Mutating an antibody Fv against a mycobacterial helix-turn-helix protein

A glutamate in a short loop between helices was the landmark of this site on a helix-turn-helix protein from Mycobacteriaceae. Next to it lay a hydrophobic helix face edged by lysine and arginine.

Target sequence: MSMTPQTDQLGEVYMYVRDHKKIVRLMICQEVSQREVSTAAGWKSHSYLGRILRGEVRTLDTDPALRIAHFLKVPVDDLFATKVDKKVVQKGRENRTRGVA

Starting Fv: VH: QVQLVQSGAEVKKPGSSVKVSCKASGGRSSSKTLGWVRQAPGQGLEWVGSVNRSSGTANYARKFQGRVTITADKSSNIAYMELTSLRFEDTAVYYCAREFELILSSDPDGSSKAFAVWGQGTTVTVSS VL: QSALTQPPSASGSPGQSVTISCTGTYNDPDGDDSVSWYQQHAGKVPKLMIFEDNLQLSGVPDRFSGSKSGNTASLTVSGLQAEDEADYYCSSNVDDLGVSVFGGGTKLTVL

Backbone model:
Amino acid sequence: MSMTPQTDQLGEVYMYVRDHKKIVRLMICQEVSQREVSTAAGWKSHSYLGRILRGEVRTLDTDPALRIAHFLKVPVDDLFATKVDKKVVQKGRENRTRGVA
Amino acid sequence: QVQLVQSGAEVKKPGSSVKVSCKASGGRSSSKTLGWVRQAPGQGLEWVGSVNRSSGTANYARKFQGRVTITADKSSNIAYMELTSLRFEDTAVYYCAREFELILSSDPDGSSKAFAVWGQGTTVTVSS
Amino acid sequence: QSALTQPPSASGSPGQSVTISCTGTYNDPDGDDSVSWYQQHAGKVPKLMIFEDNLQLSGVPDRFSGSKSGNTASLTVSGLQAEDEADYYCSSNVDDLGVSVFGGGTKLTVL
Repeated sequence: MSMTPQTDQLGEVYMYVRDHKKIVRLMICQEVSQREVSTAAGWKSHSYLGRILRGEVRTLDTDPALRIAHFLKVPVDDLFATKVDKKVVQKGRENRTRGVA
Repeated sequence: QVQLVQSGAEVKKPGSSVKVSCKASGGRSSSKTLGWVRQAPGQGLEWVGSVNRSSGTANYARKFQGRVTITADKSSNIAYMELTSLRFEDTAVYYCAREFELILSSDPDGSSKAFAVWGQGTTVTVSS
Repeated sequence: QSALTQPPSASGSPGQSVTISCTGTYNDPDGDDSVSWYQQHAGKVPKLMIFEDNLQLSGVPDRFSGSKSGNTASLTVSGLQAEDEADYYCSSNVDDLGVSVFGGGTKLTVL
């Protein structure tokens, strides 16, 4: 007897930026650089964080979000909301691109 | 909290030199650029110059070129501003301040910069 | 060097709004240099209030707001209170050489 979980209803977890200006304020208050926060997130470049800090990109993967919140010494939910996207199993859906990280 | 603590007040004669120090204490200070801003009595803020604390590269306002030297000691978190050939007009409060920078991705040569943390100021009085 | 021009004074009664202008000749013809605003109470050190034209720092009351249009930046203080009496300075980077400039300052009086 096989147990078949409803895996096609489980999506990828990603994070949504609540307010990018709060991240900038924390960086100013703590005197940390954009490069340092990007490095903490596990990114080789500061460019993706730059787009987040200007409000041009509002999404990122869970691991970078957790690392940023840890580096800035705040709970992750202060900066990011957890979102679940449905796994693409259905025909006819457009390719979706979440924020690169 | 990061604080910038400056050396004490100085009274100097015209033609002499002054060297003001600025030390960071506390906090996570990772800022690379330290600026010096002065304010003569009853006057506005005037940028004197800045130094990148990692590279030692300094930039100066043209009005101070040749009379000012801004340095940073890589080992101690202390920066210095030295002003030579002092004049009566150099009487002012001299502030050090740390810069915050946000790099704009849509304009790779552009950045947003501001002095986020300020020292308490050092009064330099030039009198005979 | 480029200059940032501010009115030397401004005033308002408690509860009113006051706007302080900062007009400059920016080196970039597209006018995209950012402007910061500083508050300085008498005998105190300057405090950064607004970063990148319109971002209020932590602890800055919401009644302080910034904007920029063309080569003119504005600081608006709404709901004016007695403790807002201070000198206000705008600042910008003039070019890519790491040169900063301050406006001449505006003395805000609360009547």

Everything said here about structure and binding comes from computed predictions, not measurements. Antibody residues are marked HC (heavy chain) or LC (light chain), and unmarked residues are the target's. Numbering runs sequentially along each chain.

In the starting model, that glutamate, E31, formed a salt bridge with HC R98 and hydrogen bonds with CDR-H1. HC F100 lay against M27 and I28, while LC F51, LC L55 and LC L57 covered the helix from K21 to I28. Each mutant was compared with the parent sequence, meaning the best design up to that point.

1. LC L55->R lowered predicted affinity. This CDR-L2 leucine had rested on K21, V24 and R25, and with arginine there the Fv could not be placed reliably. A positive charge between basic residues, over a valine, was probably a poor match. The leucine stayed.

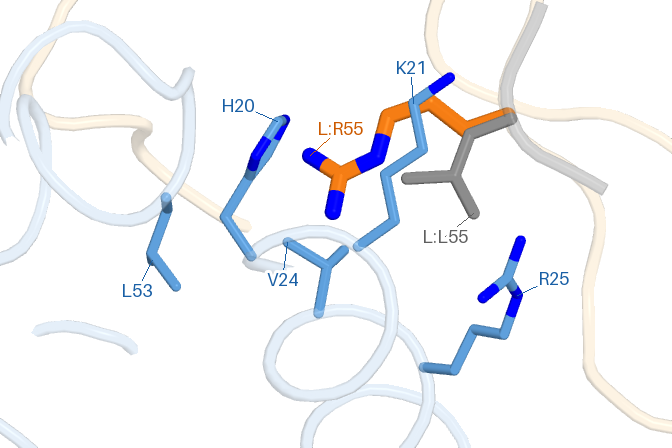
LC L55->R overlaid on the parent's pose, with the old side chain gray, the new one orange, and target residues including K21, V24 and R25 blue. Here and below, any dashes link polar atoms that lie close in one sampled model; the text goes by what most predictions agree on, which may be fewer bonds.

2. HC S29->N left predicted affinity about the same. The CDR-H1 serine had hydrogen bonded to E31, whereas asparagine only grazed it. HC S31 came into contact with E31 as HC V117 lost touch. The serine's bond therefore seemed dispensable, but the mutation offered no gain and was not kept.

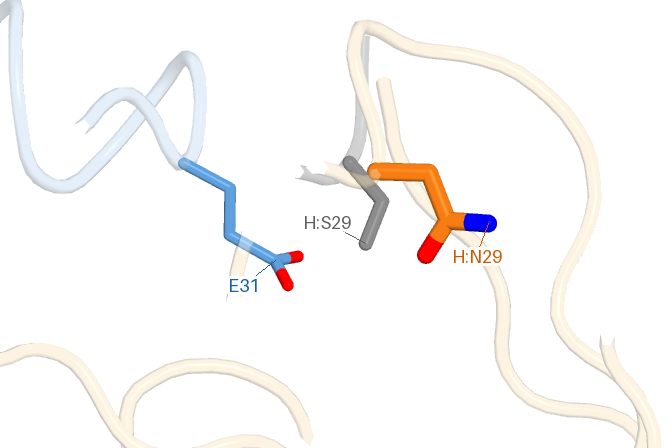
HC S29->N beside target E31.

3. HC F115->L/A116->T was predicted to boost binding. In CDR-H3, the alanine had hardly reached I28, but threonine packed against it and hydrogen bonded to E31. HC 115 had no stable target contact before or after. Elsewhere, LC E52 gained a salt bridge to R54, HC S29 and the HC S30 backbone lost hydrogen bonds to E31, and HC L102 left L53. Threonine's methyl and hydroxyl plausibly suited a spot between a hydrophobic residue and an acid, though neither mutation was tested alone. This became the parent sequence.

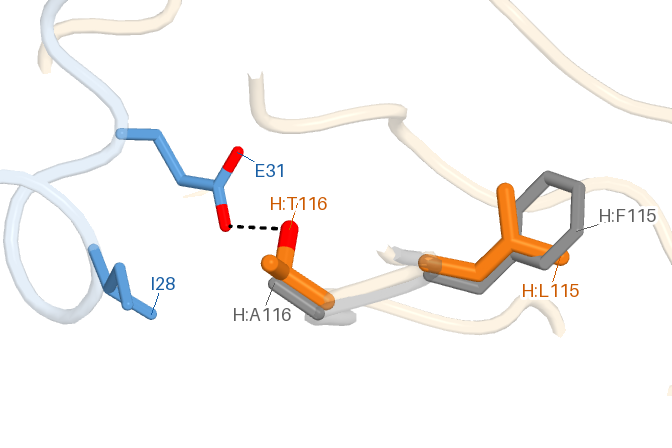
HC F115->L/A116->T with target I28 and E31.

4. LC E52->Q made no real difference to predicted affinity. The CDR-L2 salt bridge to R54 gave way to a glancing contact, suggesting that the charge pair contributed little. Exposed salt bridges often barely repay the cost of shedding water. The parent sequence was retained.

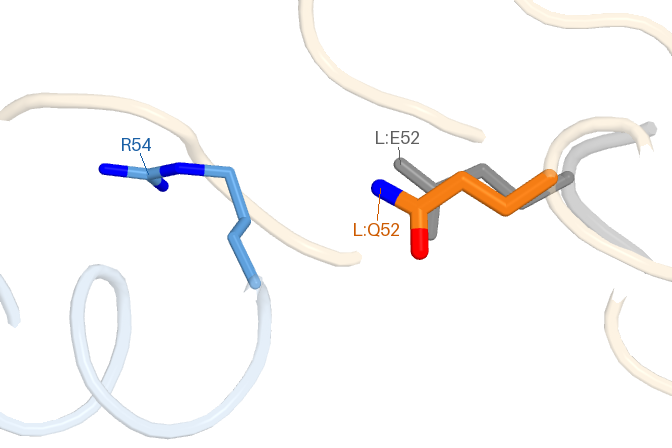
LC E52->Q next to target R54.

5. HC S112->P/LC S58->N was expected to hurt. The CDR-H3 proline gave up a faint contact with R54, while the CDR-L2 asparagine settled against R25, which serine had only brushed. HC L102 also gained packing on L53, and HC I103 on Q34, so the contacts did not explain the result. Proline may have strained the loop. Both mutations were dropped.

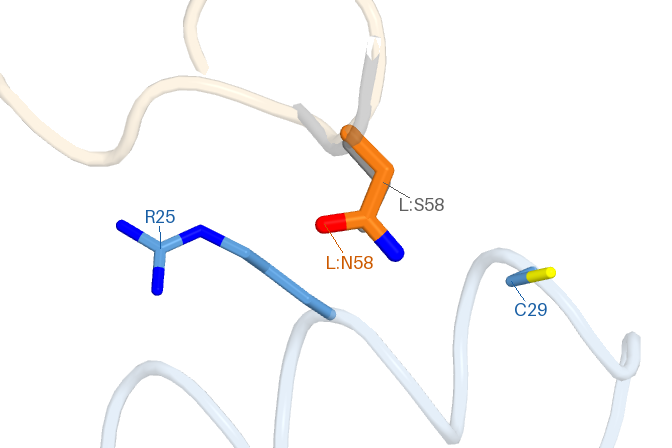
LC S58->N near target R25 and C29.

6. For HC I103->H/L104->Q, predicted affinity was lower. Histidine preserved this CDR-H3 position's packing on H46 and backbone hydrogen bond to Q34, and added a backbone bond to R54. HC R28 gained packing on Q30, but the glutamine lost most of leucine's contact with R54. This stretch may have preferred aliphatic side chains to polar ones, and the pair was discarded.

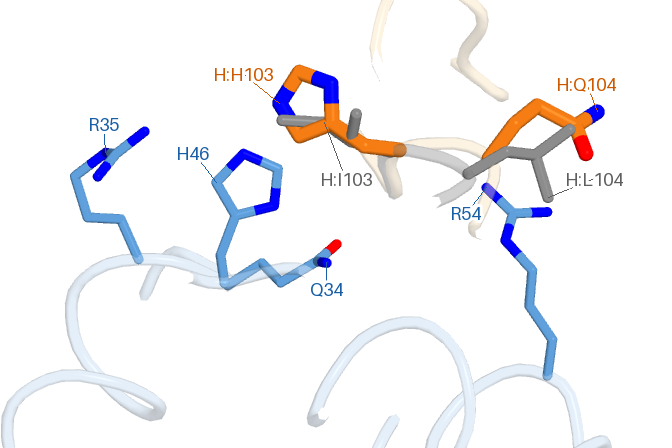
HC I103->H/L104->Q among target Q34, R35, H46 and R54.

7. HC R28->Y/F100->Y was predicted to diminish binding sharply. The CDR-H1 arginine had hydrogen bonded to Q30 and the F71 backbone, and the phenylalanine had sat on V24, M27 and I28. The mutant gave no trustworthy pose and was rejected. Burying a hydroxyl in that hydrophobic patch could have been costly, but its effect could not be separated from losing the arginine.

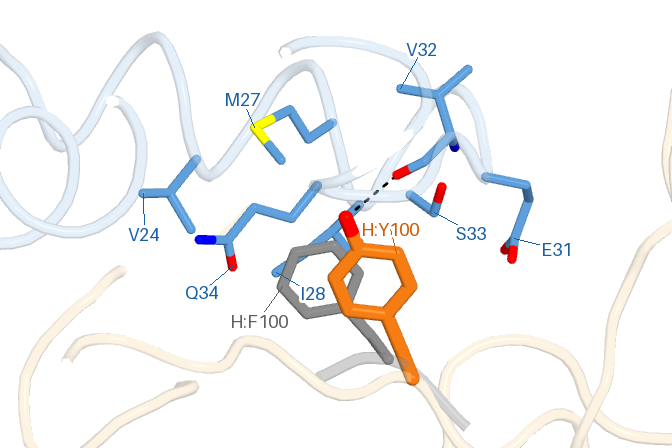
HC F100->Y with nearby target residues, including V24, M27 and I28.

8. With HC S105->F, predicted affinity fell. Serine and phenylalanine both lay against S47, so the contacts offered no explanation. A large ring may simply have been awkward at this polar spot beside CDR-H3. The serine was kept.

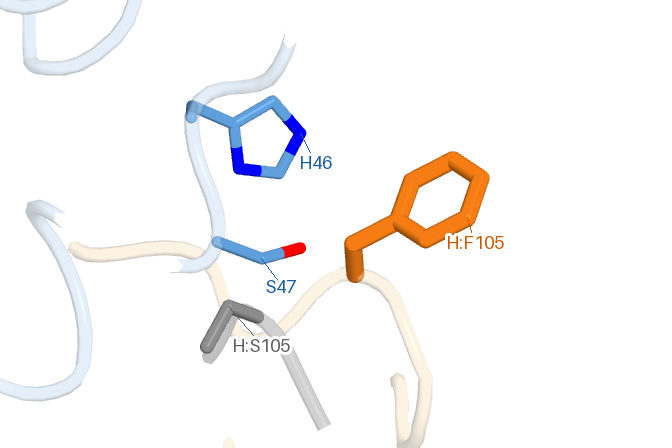
HC S105->F near target H46 and S47, with the parent overlaid on the mutant's pose.

9. LC E52->Y/N54->D gave higher predicted affinity. Tyrosine traded the R54 salt bridge for packing on the same arginine, and aspartate formed a salt bridge with K21, which asparagine had scarcely touched. The HC gained packing on Q30, Q34 and L53, although HC T116 lost its hydrogen bond to E31. Aromatic rings sit well against arginine and acids complement lysine, so either CDR-L2 mutation could have been responsible. Both were carried forward.

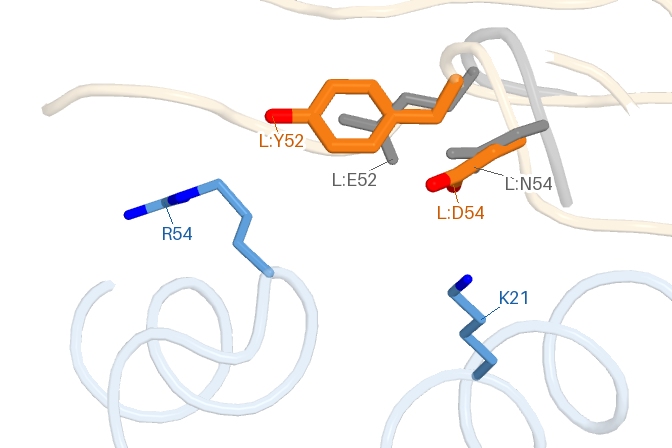
LC E52->Y/N54->D with target K21 and R54.

10. LC L55->I was expected to help. Isoleucine touched K21 and V24 just as leucine had in the parent, and HC F100 lost its contact with V24. Nothing in those contacts accounted for the gain, though the beta-branched shape may have fitted the helix surface better. The mutation joined the parent sequence.

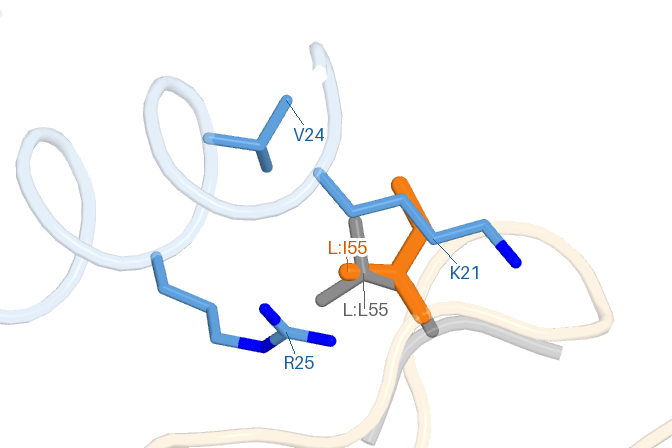
LC L55->I beside target K21, V24 and R25.

11. HC E99->V/L104->I raised predicted affinity. Neither residue at HC 99 made lasting contact with the target, isoleucine touched R54 less than leucine had, and HC S29 lost a hydrogen bond to E36. The interface thus left the improvement unexplained. One possibility was that beta-branched residues steadied CDR-H3. This mutant became the parent sequence.

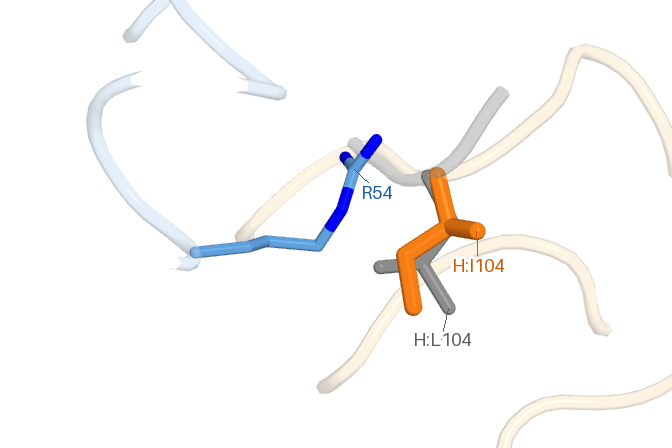
HC L104->I next to target R54.

12. HC R28->Y/LC S58->R was predicted to diminish binding. HC R28 had lain on V32, close to the like charge of K73, and tyrosine instead hydrogen bonded to E36. HC S29 regained its bond to E31, while the new LC arginine only skimmed R25 and C29. Lost packing on V32, or added positive charge near R25, may have outweighed the new bonds. Neither mutation was kept.

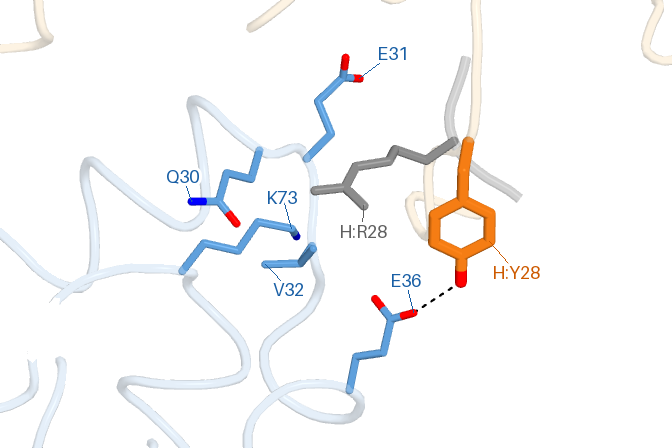
HC R28->Y with target Q30, E31, V32, E36 and K73.

13. For HC F100->V/LC I55->W, predicted affinity was far lower. The parent's residues had covered M27 and I28 from the HC side and K21 and V24 from the LC side, and no dependable complex emerged for the mutant. Valine may have left a gap, tryptophan may have crowded the helix, or both. The parent sequence stood.

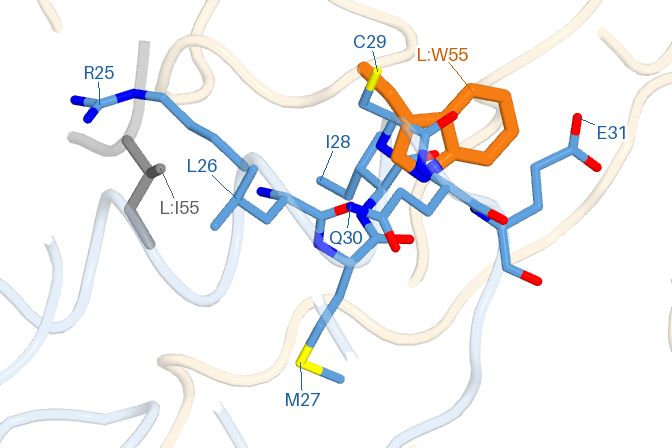
LC I55->W overlaid on the parent's pose, alongside target residues R25 through E31.

14. HC R28->Q/I103->H was expected to hurt. Glutamine lost the V32 contact and found no steady replacement. Histidine kept H46 and the backbone bond to Q34, but lost isoleucine's packing on Q34 and R35 and its backbone bond to R54. HC L102 shifted from R54 to V24 and Q34, HC I104 reached G50, and LC Y52 came off R54. The result again hinted that isoleucine suited HC 103 better, although histidine was never tried alone. The mutant was set aside.

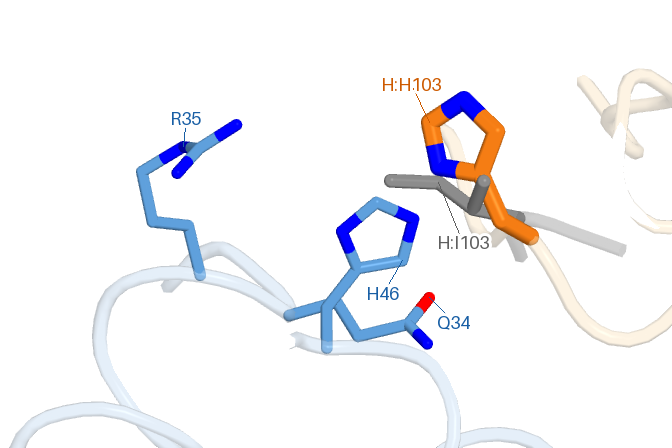
HC I103->H among target Q34, R35 and H46.

15. LC Y52->M/Q56->D lowered predicted affinity. Methionine still lay against R54, and aspartate added a salt bridge to R25 while keeping the backbone hydrogen bond there. However, HC L102 lost contact with R54, and HC I103 with R35. The new charge pair apparently did not make up for the missing ring or the looser CDR-H3 packing, and the mutations were not adopted.

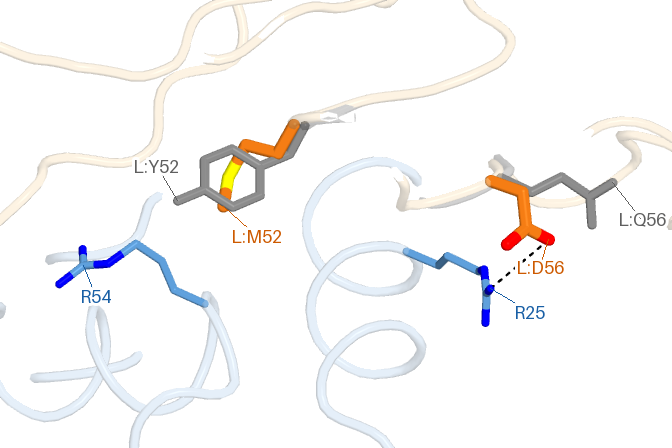
LC Y52->M/Q56->D with target R25 and R54.

16. HC F100->G/I103->W was predicted to diminish binding severely, and the mutant could not be positioned with confidence. Glycine removed the ring that had covered M27 and I28, while tryptophan added bulk where isoleucine had fitted against Q34, R35 and H46. Either could have disrupted the fit of CDR-H3, and both were rejected.

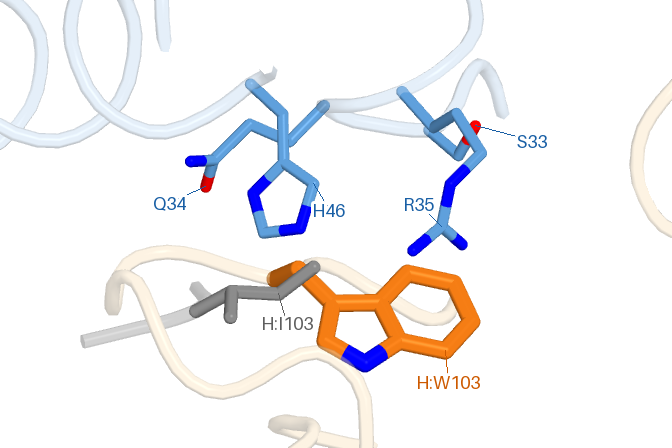
HC I103->W near target S33, Q34, R35 and H46.

The best design overall was mutant 11, with far higher predicted affinity than the starting Fv. It carried HC E99->V/L104->I/F115->L/A116->T and LC E52->Y/N54->D/L55->I.

Final Fv: VH: QVQLVQSGAEVKKPGSSVKVSCKASGGRSSSKTLGWVRQAPGQGLEWVGSVNRSSGTANYARKFQGRVTITADKSSNIAYMELTSLRFEDTAVYYCARVFELIISSDPDGSSKALTVWGQGTTVTVSS VL: QSALTQPPSASGSPGQSVTISCTGTYNDPDGDDSVSWYQQHAGKVPKLMIFYDDIQLSGVPDRFSGSKSGNTASLTVSGLQAEDEADYYCSSNVDDLGVSVFGGGTKLTVL

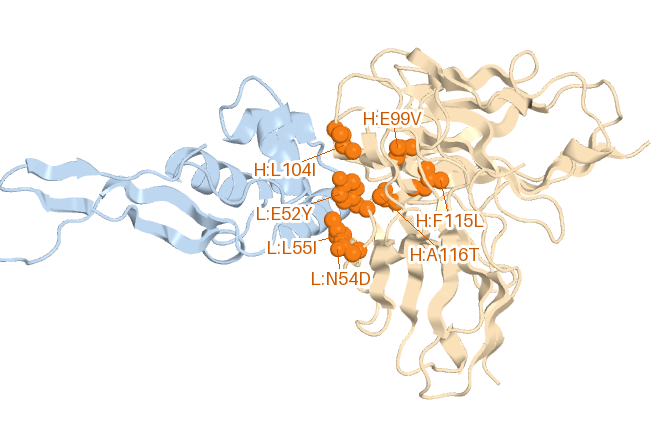
The whole final complex, with the target pale blue, the Fv pale orange, and side chains that differ from the start as orange spheres.

The predictions favored hydrophobic cover of the right size over V24, M27 and I28. This came from phenylalanines at HC 100 and LC 51, leucine at LC 57, threonine at HC 116 and isoleucine at LC 55, the only mutation shown to improve predicted binding by itself. A second patch, around Q34, R35, H46, L53 and R54, took aliphatic side chains at HC 102 and HC 103, backbone hydrogen bonds from HC 103, and tyrosine at LC 52.

Around those patches, the favored design matched charges, with HC R98 against E31 and LC D54 against K21, and kept HC R28 on V32. HC R98 was never mutated, so its importance was inferred from the model alone.

The predictions argued against arginine at LC 55 and a bulky ring at HC 105. From paired mutations, and so less certainly, they also disfavored replacing HC R28 or HC I103, tryptophan at LC 55, and above all changing HC F100, which featured in every one of the largest drops. An extra hydrogen bond or salt bridge was a poor guide to predicted affinity, particularly when packing was lost along with it.